The target is the thiamine biosynthesis protein ThiS from Bacteria, possibly one domain of it.

Target sequence: MKVNGQEETVFVGMVLLDFLKQAGYNPERIAVERNGSIVSKNDYDKTVLQQDDTLEIVQFVGGG

Starting antibody Fv, heavy chain (HC) and light chain (LC), each numbered sequentially from its own first residue: VH: EVQLVESGAEVKKPGASVKVSCKASGYDFTDGTMHWVRQAPGQRLEWMGWIYPGKGYTKYSQKFQDRVTITRDTSASTAYMELSSLRSEDTAIYYCARLIINVDYDDDYPLPGVKDYWGQGTLVTVSS VL: QSALTQPASVSGSPGQSITISCTGTSSDVGDLRGVSWFQQHPGKAPKLMLYDVSKRPSGVSSRFSGSKSGNTASLTISGLQAEDEADYYCSSRLGLNTVVFGGGTKLTVL

The predicted pose of the binder on its target:
């Protein structure tokens, strides 16, 4: 799986929310694009990652 | 307040194993990653690995991956690091820590409360 | 062979500024991503002084500043004080949650 242009290992069955938390991101302060589509924050705990996924993670200020 | 309290000092013989505990309080133990870092006397800090207590995912340093096992008990808010086949060079202080690794803030609006937290350290002495 | 190289020691007098360098020595850390600096007094756990090259955690004095040029990051302490006498470690990120530490620098305040 690529994250911000770099190869990262994904665990089988790993949910996006768990990936974000283990990688040290605050889910309330980011936007995530998966395979060219924005992932809603309500879907972070329902999105199962795949080895061929591409994530772009952007951190923004003032987003509550 | 966030606190990480480690188990007491241990004396071990070569070839034995040691299991150090780290009890977390003041935050949701399942939210985020716990790291283990060691420091031999007069030596540099060495990163050993991490656990994500929410699902039990782990990653180990290549140096330690054959001898280290990191586990947790979520009901006790406690992480564990076990190092096997101990040698004299494993004599060190072992820290648990919550580290800041992937925080990227705008410099114009620094976020309050960004801080690392460390256990007090556990001295493990390996001698014959 | 540390992947991050620091001088073994530096010294300065009260009121002076000093700089501690941290240089990536392999292709894996040559970019110096997510550089952090830790202060460690004898017998104490490390304390984060800077993260992401130049950002200060809550409660860290503005006397501590950081910069990076190429494969070298720098910690600068201005207005040097006796309590700044400690060991200082840089760290770099090797991926999304992997850390490597430098060899450490002993700062003596004369």
């Amino acid at each position: 799986m690529k994250v911000n242009g770099q190869e990262e290992t994904v665990f089988v069955g790993m949910v996006l929310l768990d990936f974000l938390k283990q990688a040290g991101y605050n889910p309330e302060r980011i936007a995530v694009e998966r395979n060219g589509s924005i992932v809603s924050k309500n879907d972070y705990d329902k999105t199962v990652l795949q080895q061929d996924d591409t994530l772009e993670i952007v951190q923004f200020v003032g987003g509550g | 307040e966030v606190q990480l309290v480690e188990s007491g000092a241990e004396v071990k013989k070569p070839g034995a194993s040691v299991k150090v505990s780290c009890k977390a309080s003041g935050y949701d133990f399942t939210d985020g990653t716990m790291h283990w870092v060691r420091q031999a006397p007069g030596q540099r800090l060495e990163w050993m690995g991490w656990i994500y207590p929410g699902k039990g995912y782990t990653k180990y340093s290549q140096k330690f991956q054959d001898r280290v096992t990191i586990t947790r008990d979520t009901s006790a808010s406690t992480a564990y690091m076990e190092l096997s086949s101990l040698r004299s060079e494993d004599t060190a202080i072992y820290y648990c820590a919550r580290l800041i690794i992937n925080v990227d803030y705008d410099d114009d609006y620094p976020l309050p409360g960004v801080k690392d937290y460390w256990g007090q350290g556990t001295l493990v002495t390996v001698s014959s | 062979q540390s992947a991050l190289t620091q001088p073994a020691s530096v010294s300065g007098s009260p009121g002076q500024s000093i700089t501690i360098s941290c240089t990536g020595t392999s292709s894996d850390v040559g970019d110096l991503r997510g550089v952090s600096w830790f202060q460690q007094h004898p017998g104490k756990a490390p304390k984060l002084m800077l993260y992401d090259v130049s950002k200060r955690p809550s409660g860290v004095s503005s006397r501590f500043s950081g910069s990076k040029s190429g494969n070298t990051a720098s910690l600068t302490i201005s207005g040097l004080q006796a309590e700044d006498e400690a060991d200082y470690y840089c760290s770099s990120r090797l991926g999304l949650n992997t850390v490597v530490f430098g060899g450490g620098t002993k700062l003596t305040v004369l």

The structures and binding effects described here are computed, not measured, so take them as a model's expectations rather than laboratory results.

What happens when two neighbors in the third LC loop change together, LC G95S + LC N97T? In the parent, G95 grazes the target's E8 and N97 grazes its Q22, and neither makes a firm contact.

The modelled interface is essentially unchanged, so the parent stays. S95 still only brushes E8, while T97 lightly touches both E8 and Q22. HC Y57 additionally rests against D18. Small polar residues replace small residues here, which probably explains why so little shifts.

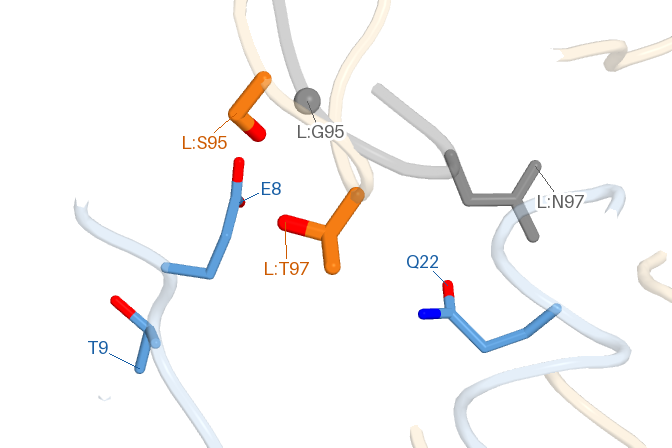
LC G95S + LC N97T beside the target's E8, T9 and Q22, with the old binder laid onto the new pose; old side chains are gray, new ones orange and target residues blue. These views use one predicted model apiece and draw its polar contacts as dashes; some don't hold up in repeat predictions, and the text doesn't count them.

How does the parent respond to HC L111Q + LC N97W? L111, in the third HC loop, lightly touches the target's R29, and N97 lightly touches Q22.

This mutant is predicted to diminish binding, and neither mutation is kept. The model finds no reliable placement for it, so there are no new contacts to read. Tryptophan is far bulkier than asparagine and may crowd the spot, but glutamine also replaces a greasy leucine, and the pair cannot be separated.

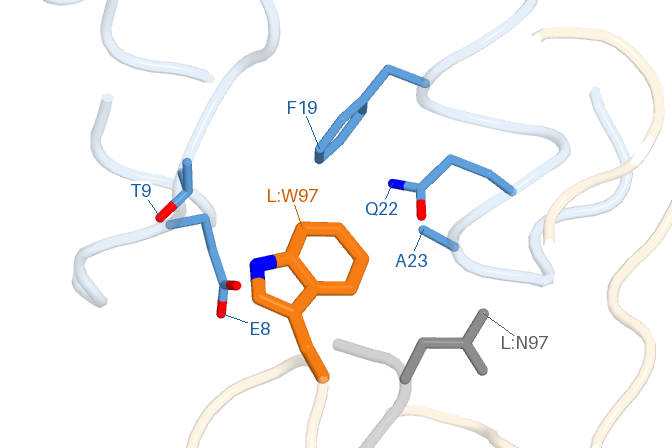
LC N97W, laid onto the earlier design's pose, near the target's E8, T9, F19, Q22 and A23.

What if HC Y52N is made alone? Y52 sits in the second HC loop, where it hydrogen-bonds the target's D18 and lies against D18, K21 and Q22 on a helix.

Predicted affinity decreases sharply, and the parent keeps its tyrosine. The model no longer settles on a trustworthy pose. Asparagine is polar but much smaller and has no aromatic ring, so it probably cannot cover the same stretch of helix.

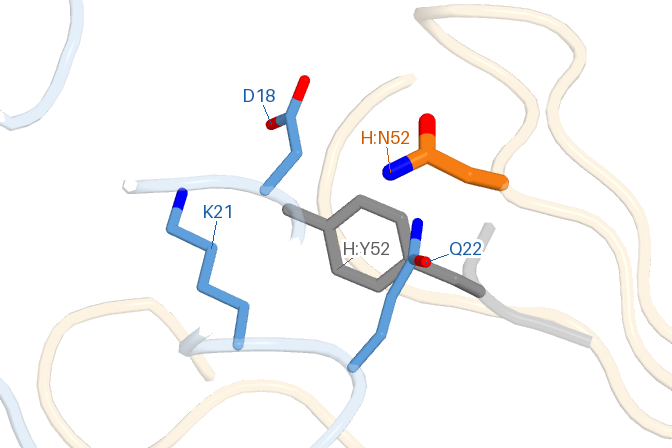
HC Y52N near the target's D18, K21 and Q22.

Does HC T33D + HC N102T help or hurt? T33, in the first HC loop, grazes the target's Q22. N102, in the third, sits against A23, and its side chain hydrogen-bonds A23's backbone.

The modelled interface deteriorates, and the parent is retained. D33 still just grazes Q22, while T102 loses the A23 contacts and only skims G24. HC W50 gains F11, but HC Y52 lets go of K21. Losing the bond to A23 is a plausible cost, though the aspartate could share the blame.

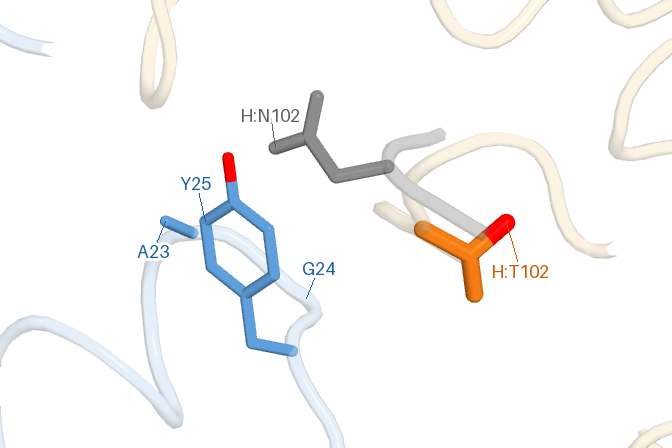
HC N102T near the target's A23, G24 and Y25.

Could a long, positively charged residue stand in for the tyrosine, as in HC Y52R + HC V103N? Y52 makes the D18, K21 and Q22 contacts already described, and V103, in the third HC loop, brushes the target's G24 and Q59.

The mutant is expected to hurt badly, so neither mutation is carried forward. Again no dependable pose emerges. Arginine has the length and a charge opposite to D18's, but it lacks an aromatic ring, as asparagine does. V103N may also contribute.

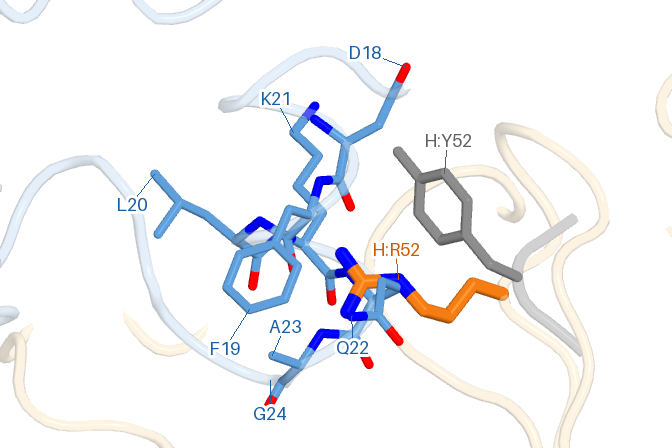
HC Y52R, laid onto the earlier design's pose, near the target's D18, F19, L20, K21, Q22, A23 and G24.

What does the single mutation HC T33S do, given that T33 only grazes the target's Q22?

It is predicted to boost binding, and the S33 design becomes the parent. S33's side chain now hydrogen-bonds Q22's backbone. Elsewhere, HC D106 forms a salt bridge with R29, and HC Y109 rests against N26 and P27. Serine is slightly smaller than threonine but keeps the hydroxyl, which may let it sit close enough to bond.

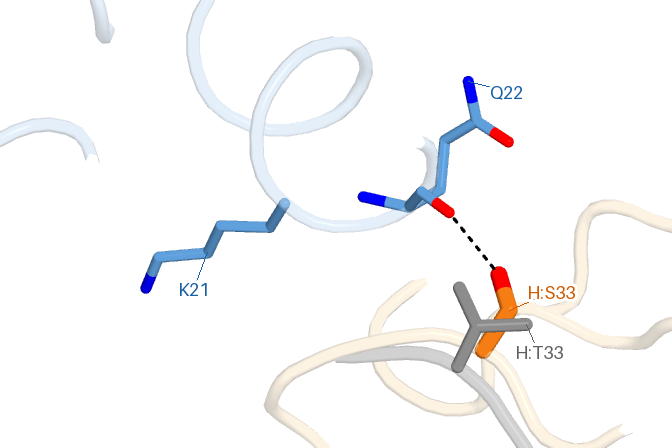
HC T33S near the target's K21 and Q22.

With S33 in place, what follows from HC D104N + LC N97T? D104, in the third HC loop, lightly touches the target's Q59, and N97 lightly touches E8 and Q22.

Predicted affinity decreases, and the parent stands. Yet the new residues look busier: N104 settles against Q59, T97 hydrogen-bonds E8, and HC Y57 reaches D18. The salt bridge between HC D106 and R29 disappears. These contacts do not convincingly explain the decline.

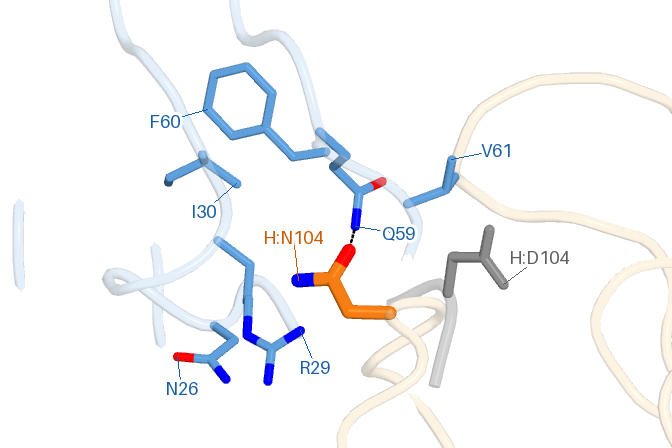
HC D104N near the target's N26, R29, I30, Q59, F60 and V61.

Would aspartate do better at position 33 now, in HC S33D + HC I101D? S33's side chain hydrogen-bonds the backbone of the target's Q22, while I101, in the third HC loop, has no steady target contact.

The modelled interface deteriorates severely, and S33 and I101 both remain. No credible pose is found. One likely factor is that two negative charges enter the binder together, one of them replacing a greasy isoleucine; which matters more is unknown.

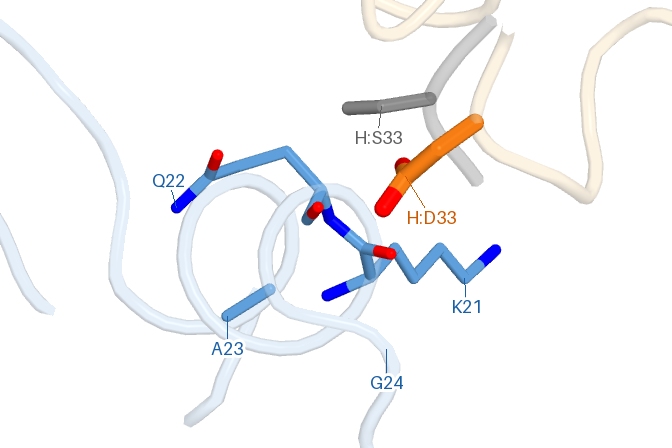
HC S33D, laid onto the earlier design's pose, near the target's K21, Q22, A23 and G24.

Does removing a charge matter in HC D107A, when D107, in the third HC loop, has no steady contact with the target?

Hardly at all: predicted affinity stays about level, and the parent keeps D107. A107 makes no steady contact either, which fits the result. Elsewhere, HC K59 picks up a hydrogen bond to T9, and HC Y109 rests against Y25, with no visible benefit.

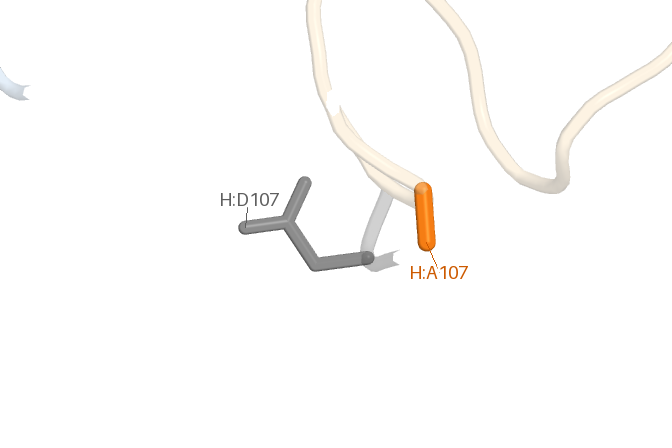
HC D107A, with the old binder laid onto the new pose; no target residue is close enough to be drawn.

And HC D106S, which replaces the residue that holds a salt bridge with the target's R29?

Binding is predicted to be about the same, and the mutation is not adopted. S106 is uncharged, so the bridge is gone, leaving a light touch on V61. The bridge therefore seems to add little in this model, perhaps because it lies where water can reach both charges.

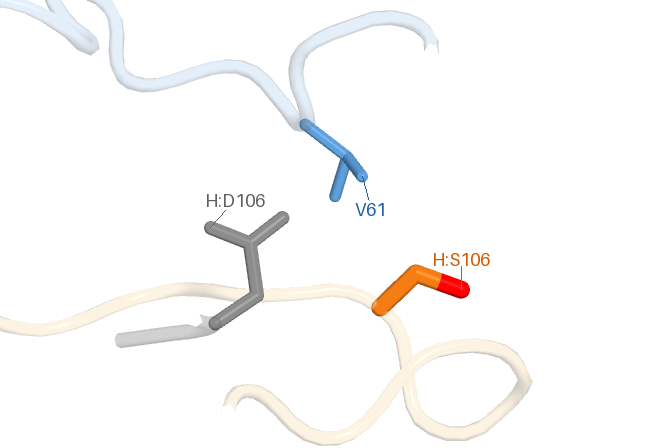
HC D106S near the target's V61, with the old binder laid onto the new pose.

What becomes of the LC loop when a greasy residue turns polar, in LC L96T + LC N97T? L96 lies against the target's V3, E8, F19, A23 and Y25, and its backbone hydrogen-bonds E8. N97 grazes E8 and Q22.

The mutant is expected to help, and it becomes the parent. T96 keeps the backbone bond to E8 but touches only E8 and Y25. T97 hydrogen-bonds E8 and sits against Q22 and A23. HC S33 now bonds Q22 itself, HC K59 forms a salt bridge with E8, and HC Y105 reaches R29; the salt bridges from HC D31 to K21 and from HC D106 to R29 are lost. Two small polar side chains probably suit the charged E8 better, though the gain belongs to the pair.

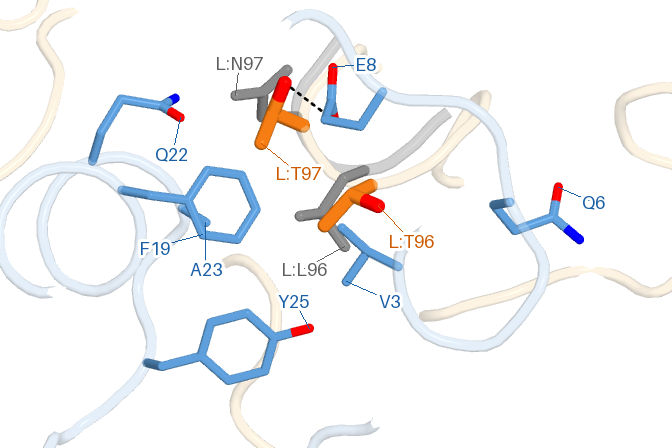
LC L96T + LC N97T near the target's V3, Q6, E8, F19, Q22, A23 and Y25.

In this parent, what does HC D104N + HC Y109T do? D104 now hydrogen-bonds the target's Q59 and lies against it, while Y109, also in the third HC loop, has no steady contact.

The modelled interface improves, and both mutations are carried forward. N104 hydrogen-bonds Q59 through both side chain and backbone, T109 still makes no steady contact, HC W50 gains F11, and HC Y105 leaves R29. A neutral amide is a natural match for Q59's own. However, D104N also appeared in a weaker mutant, with a different partner and parent, so its own effect is unsettled.

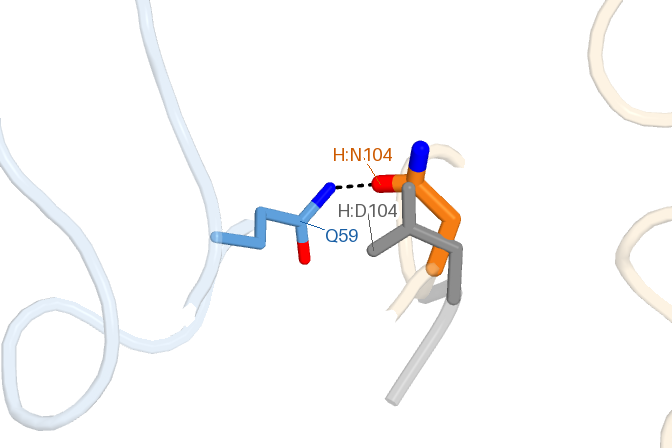
HC D104N near the target's Q59.

Can a large aromatic residue be moved from one loop to another, as in HC W50S + HC L111W? W50, in the second HC loop, covers the target's F11 and Q22, and L111 sits against R29.

Predicted affinity decreases, and the parent is unchanged. S50 has no steady contact, and W111 leans on N26 instead of R29. The hydrogen bonds from HC S33 to Q22 and from HC N104 to Q59 also vanish. Serine is probably too small to replace tryptophan's broad surface, but L111W could add to the harm.

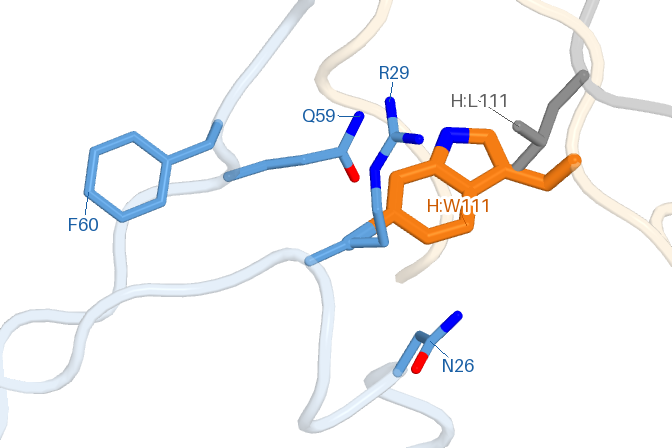
HC L111W near the target's N26, R29, Q59 and F60.

What about HC Y57N + HC T58W, side by side in the second HC loop? Y57 lies against the target's F11 and M14, and T58 grazes F11.

The pair is predicted to diminish binding greatly, and neither mutation is retained. The binder also adopts a different pose. N57 hydrogen-bonds the backbones of V10 and V12 and still touches M14, but W58 merely brushes V10. The new bonds evidently do not compensate, perhaps because asparagine offers no aromatic surface to F11.

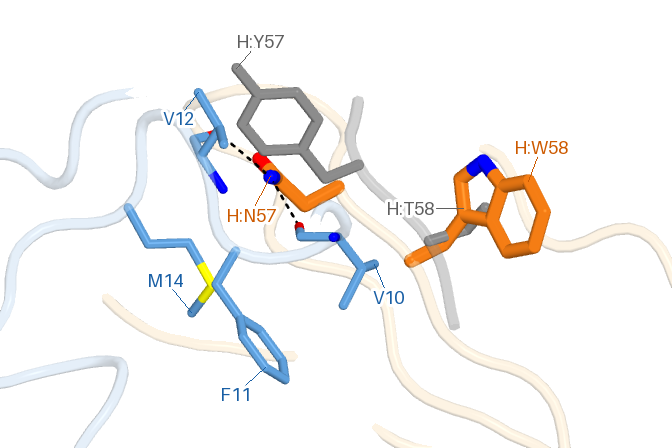
HC Y57N + HC T58W near the target's V10, F11, V12 and M14, with the old binder laid onto the new pose.

Finally, what if leucine returns to the LC while the HC takes a larger residue, in HC N102Y + LC T96L? N102's side chain hydrogen-bonds the backbone of the target's A23, its own backbone bonds Q59, and it rests against Y25. T96 hydrogen-bonds E8 and lies against it.

The mutant is expected to hurt substantially, and the parent survives. L96 regains V3, F19 and Y25 and bonds E8 through its backbone; Y102 turns to Q59 and gives up A23. Also lost are HC S33's bond to Q22, HC K59's salt bridge with E8 and HC N104's backbone bond to Q59. Tyrosine's bulk may disturb its surroundings, but the two mutations cannot be told apart.

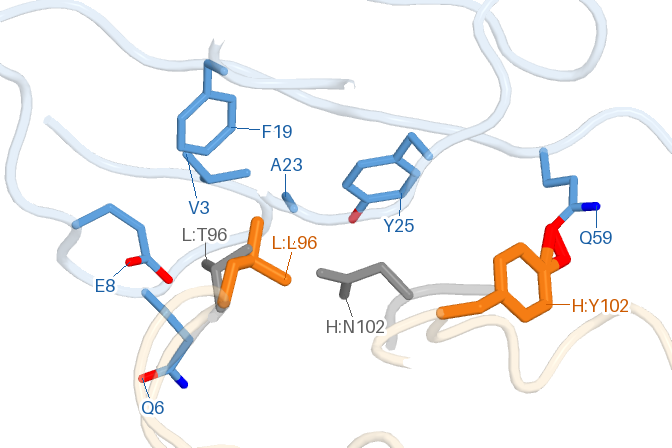
HC N102Y + LC T96L near the target's V3, Q6, E8, F19, A23, Y25 and Q59.

The best design overall is therefore the last parent, carrying HC T33S, HC D104N, HC Y109T, LC L96T and LC N97T. Its predicted affinity is far higher than the starting antibody's, and its modelled pose is confident.

Final antibody Fv, HC and LC: VH: EVQLVESGAEVKKPGASVKVSCKASGYDFTDGSMHWVRQAPGQRLEWMGWIYPGKGYTKYSQKFQDRVTITRDTSASTAYMELSSLRSEDTAIYYCARLIINVNYDDDTPLPGVKDYWGQGTLVTVSS VL: QSALTQPASVSGSPGQSITISCTGTSSDVGDLRGVSWFQQHPGKAPKLMLYDVSKRPSGVSSRFSGSKSGNTASLTISGLQAEDEADYYCSSRLGTTTVVFGGGTKLTVL

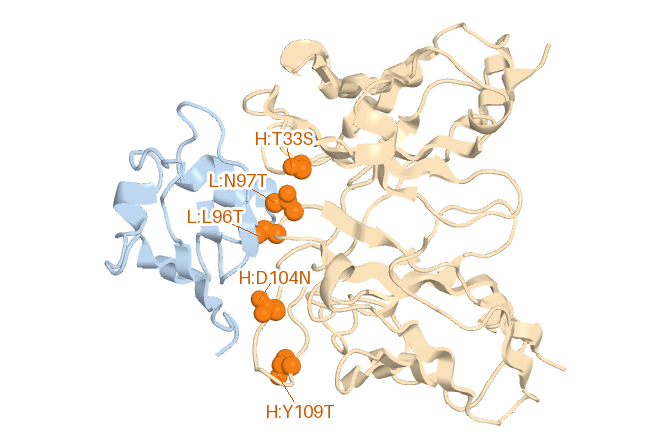
The whole final complex, with the target in pale blue, the binder in pale orange and the side chains that differ from the start as orange spheres.

What does this target want from a binder? The predictions favor an aromatic residue at HC 52, over the helix residues D18, K21 and Q22; both replacements there fare very badly, one of them on its own. They also favor keeping W50 over F11 and Q22, and Y57 over F11 and M14, although each was tested only alongside another mutation. K55, never varied, pairs its positive charge with D18.

At HC 33, a small hydroxyl residue suits Q22. Serine is the clearest single gain, while aspartate does poorly in both of its pairings. Asparagine at HC 102 looks worth keeping for A23, since threonine and tyrosine both appear in weaker mutants, again with partners. At HC 104, asparagine can bond Q59, but its benefit depends on context or company.

In the LC, threonines at 96 and 97 together suit E8, Q22 and A23. Threonine at 97 is not reliably helpful with other partners, and tryptophan there appears in a weaker mutant. HC L111 is best left alone for now, as glutamine and tryptophan both coincide with losses. The charges at HC 106 and 107 seem dispensable, at least in the parent where they were tested. Above all, the predictions advise against giving up the aromatic surface of the second HC loop, and against counting new contacts as proof of a better binder.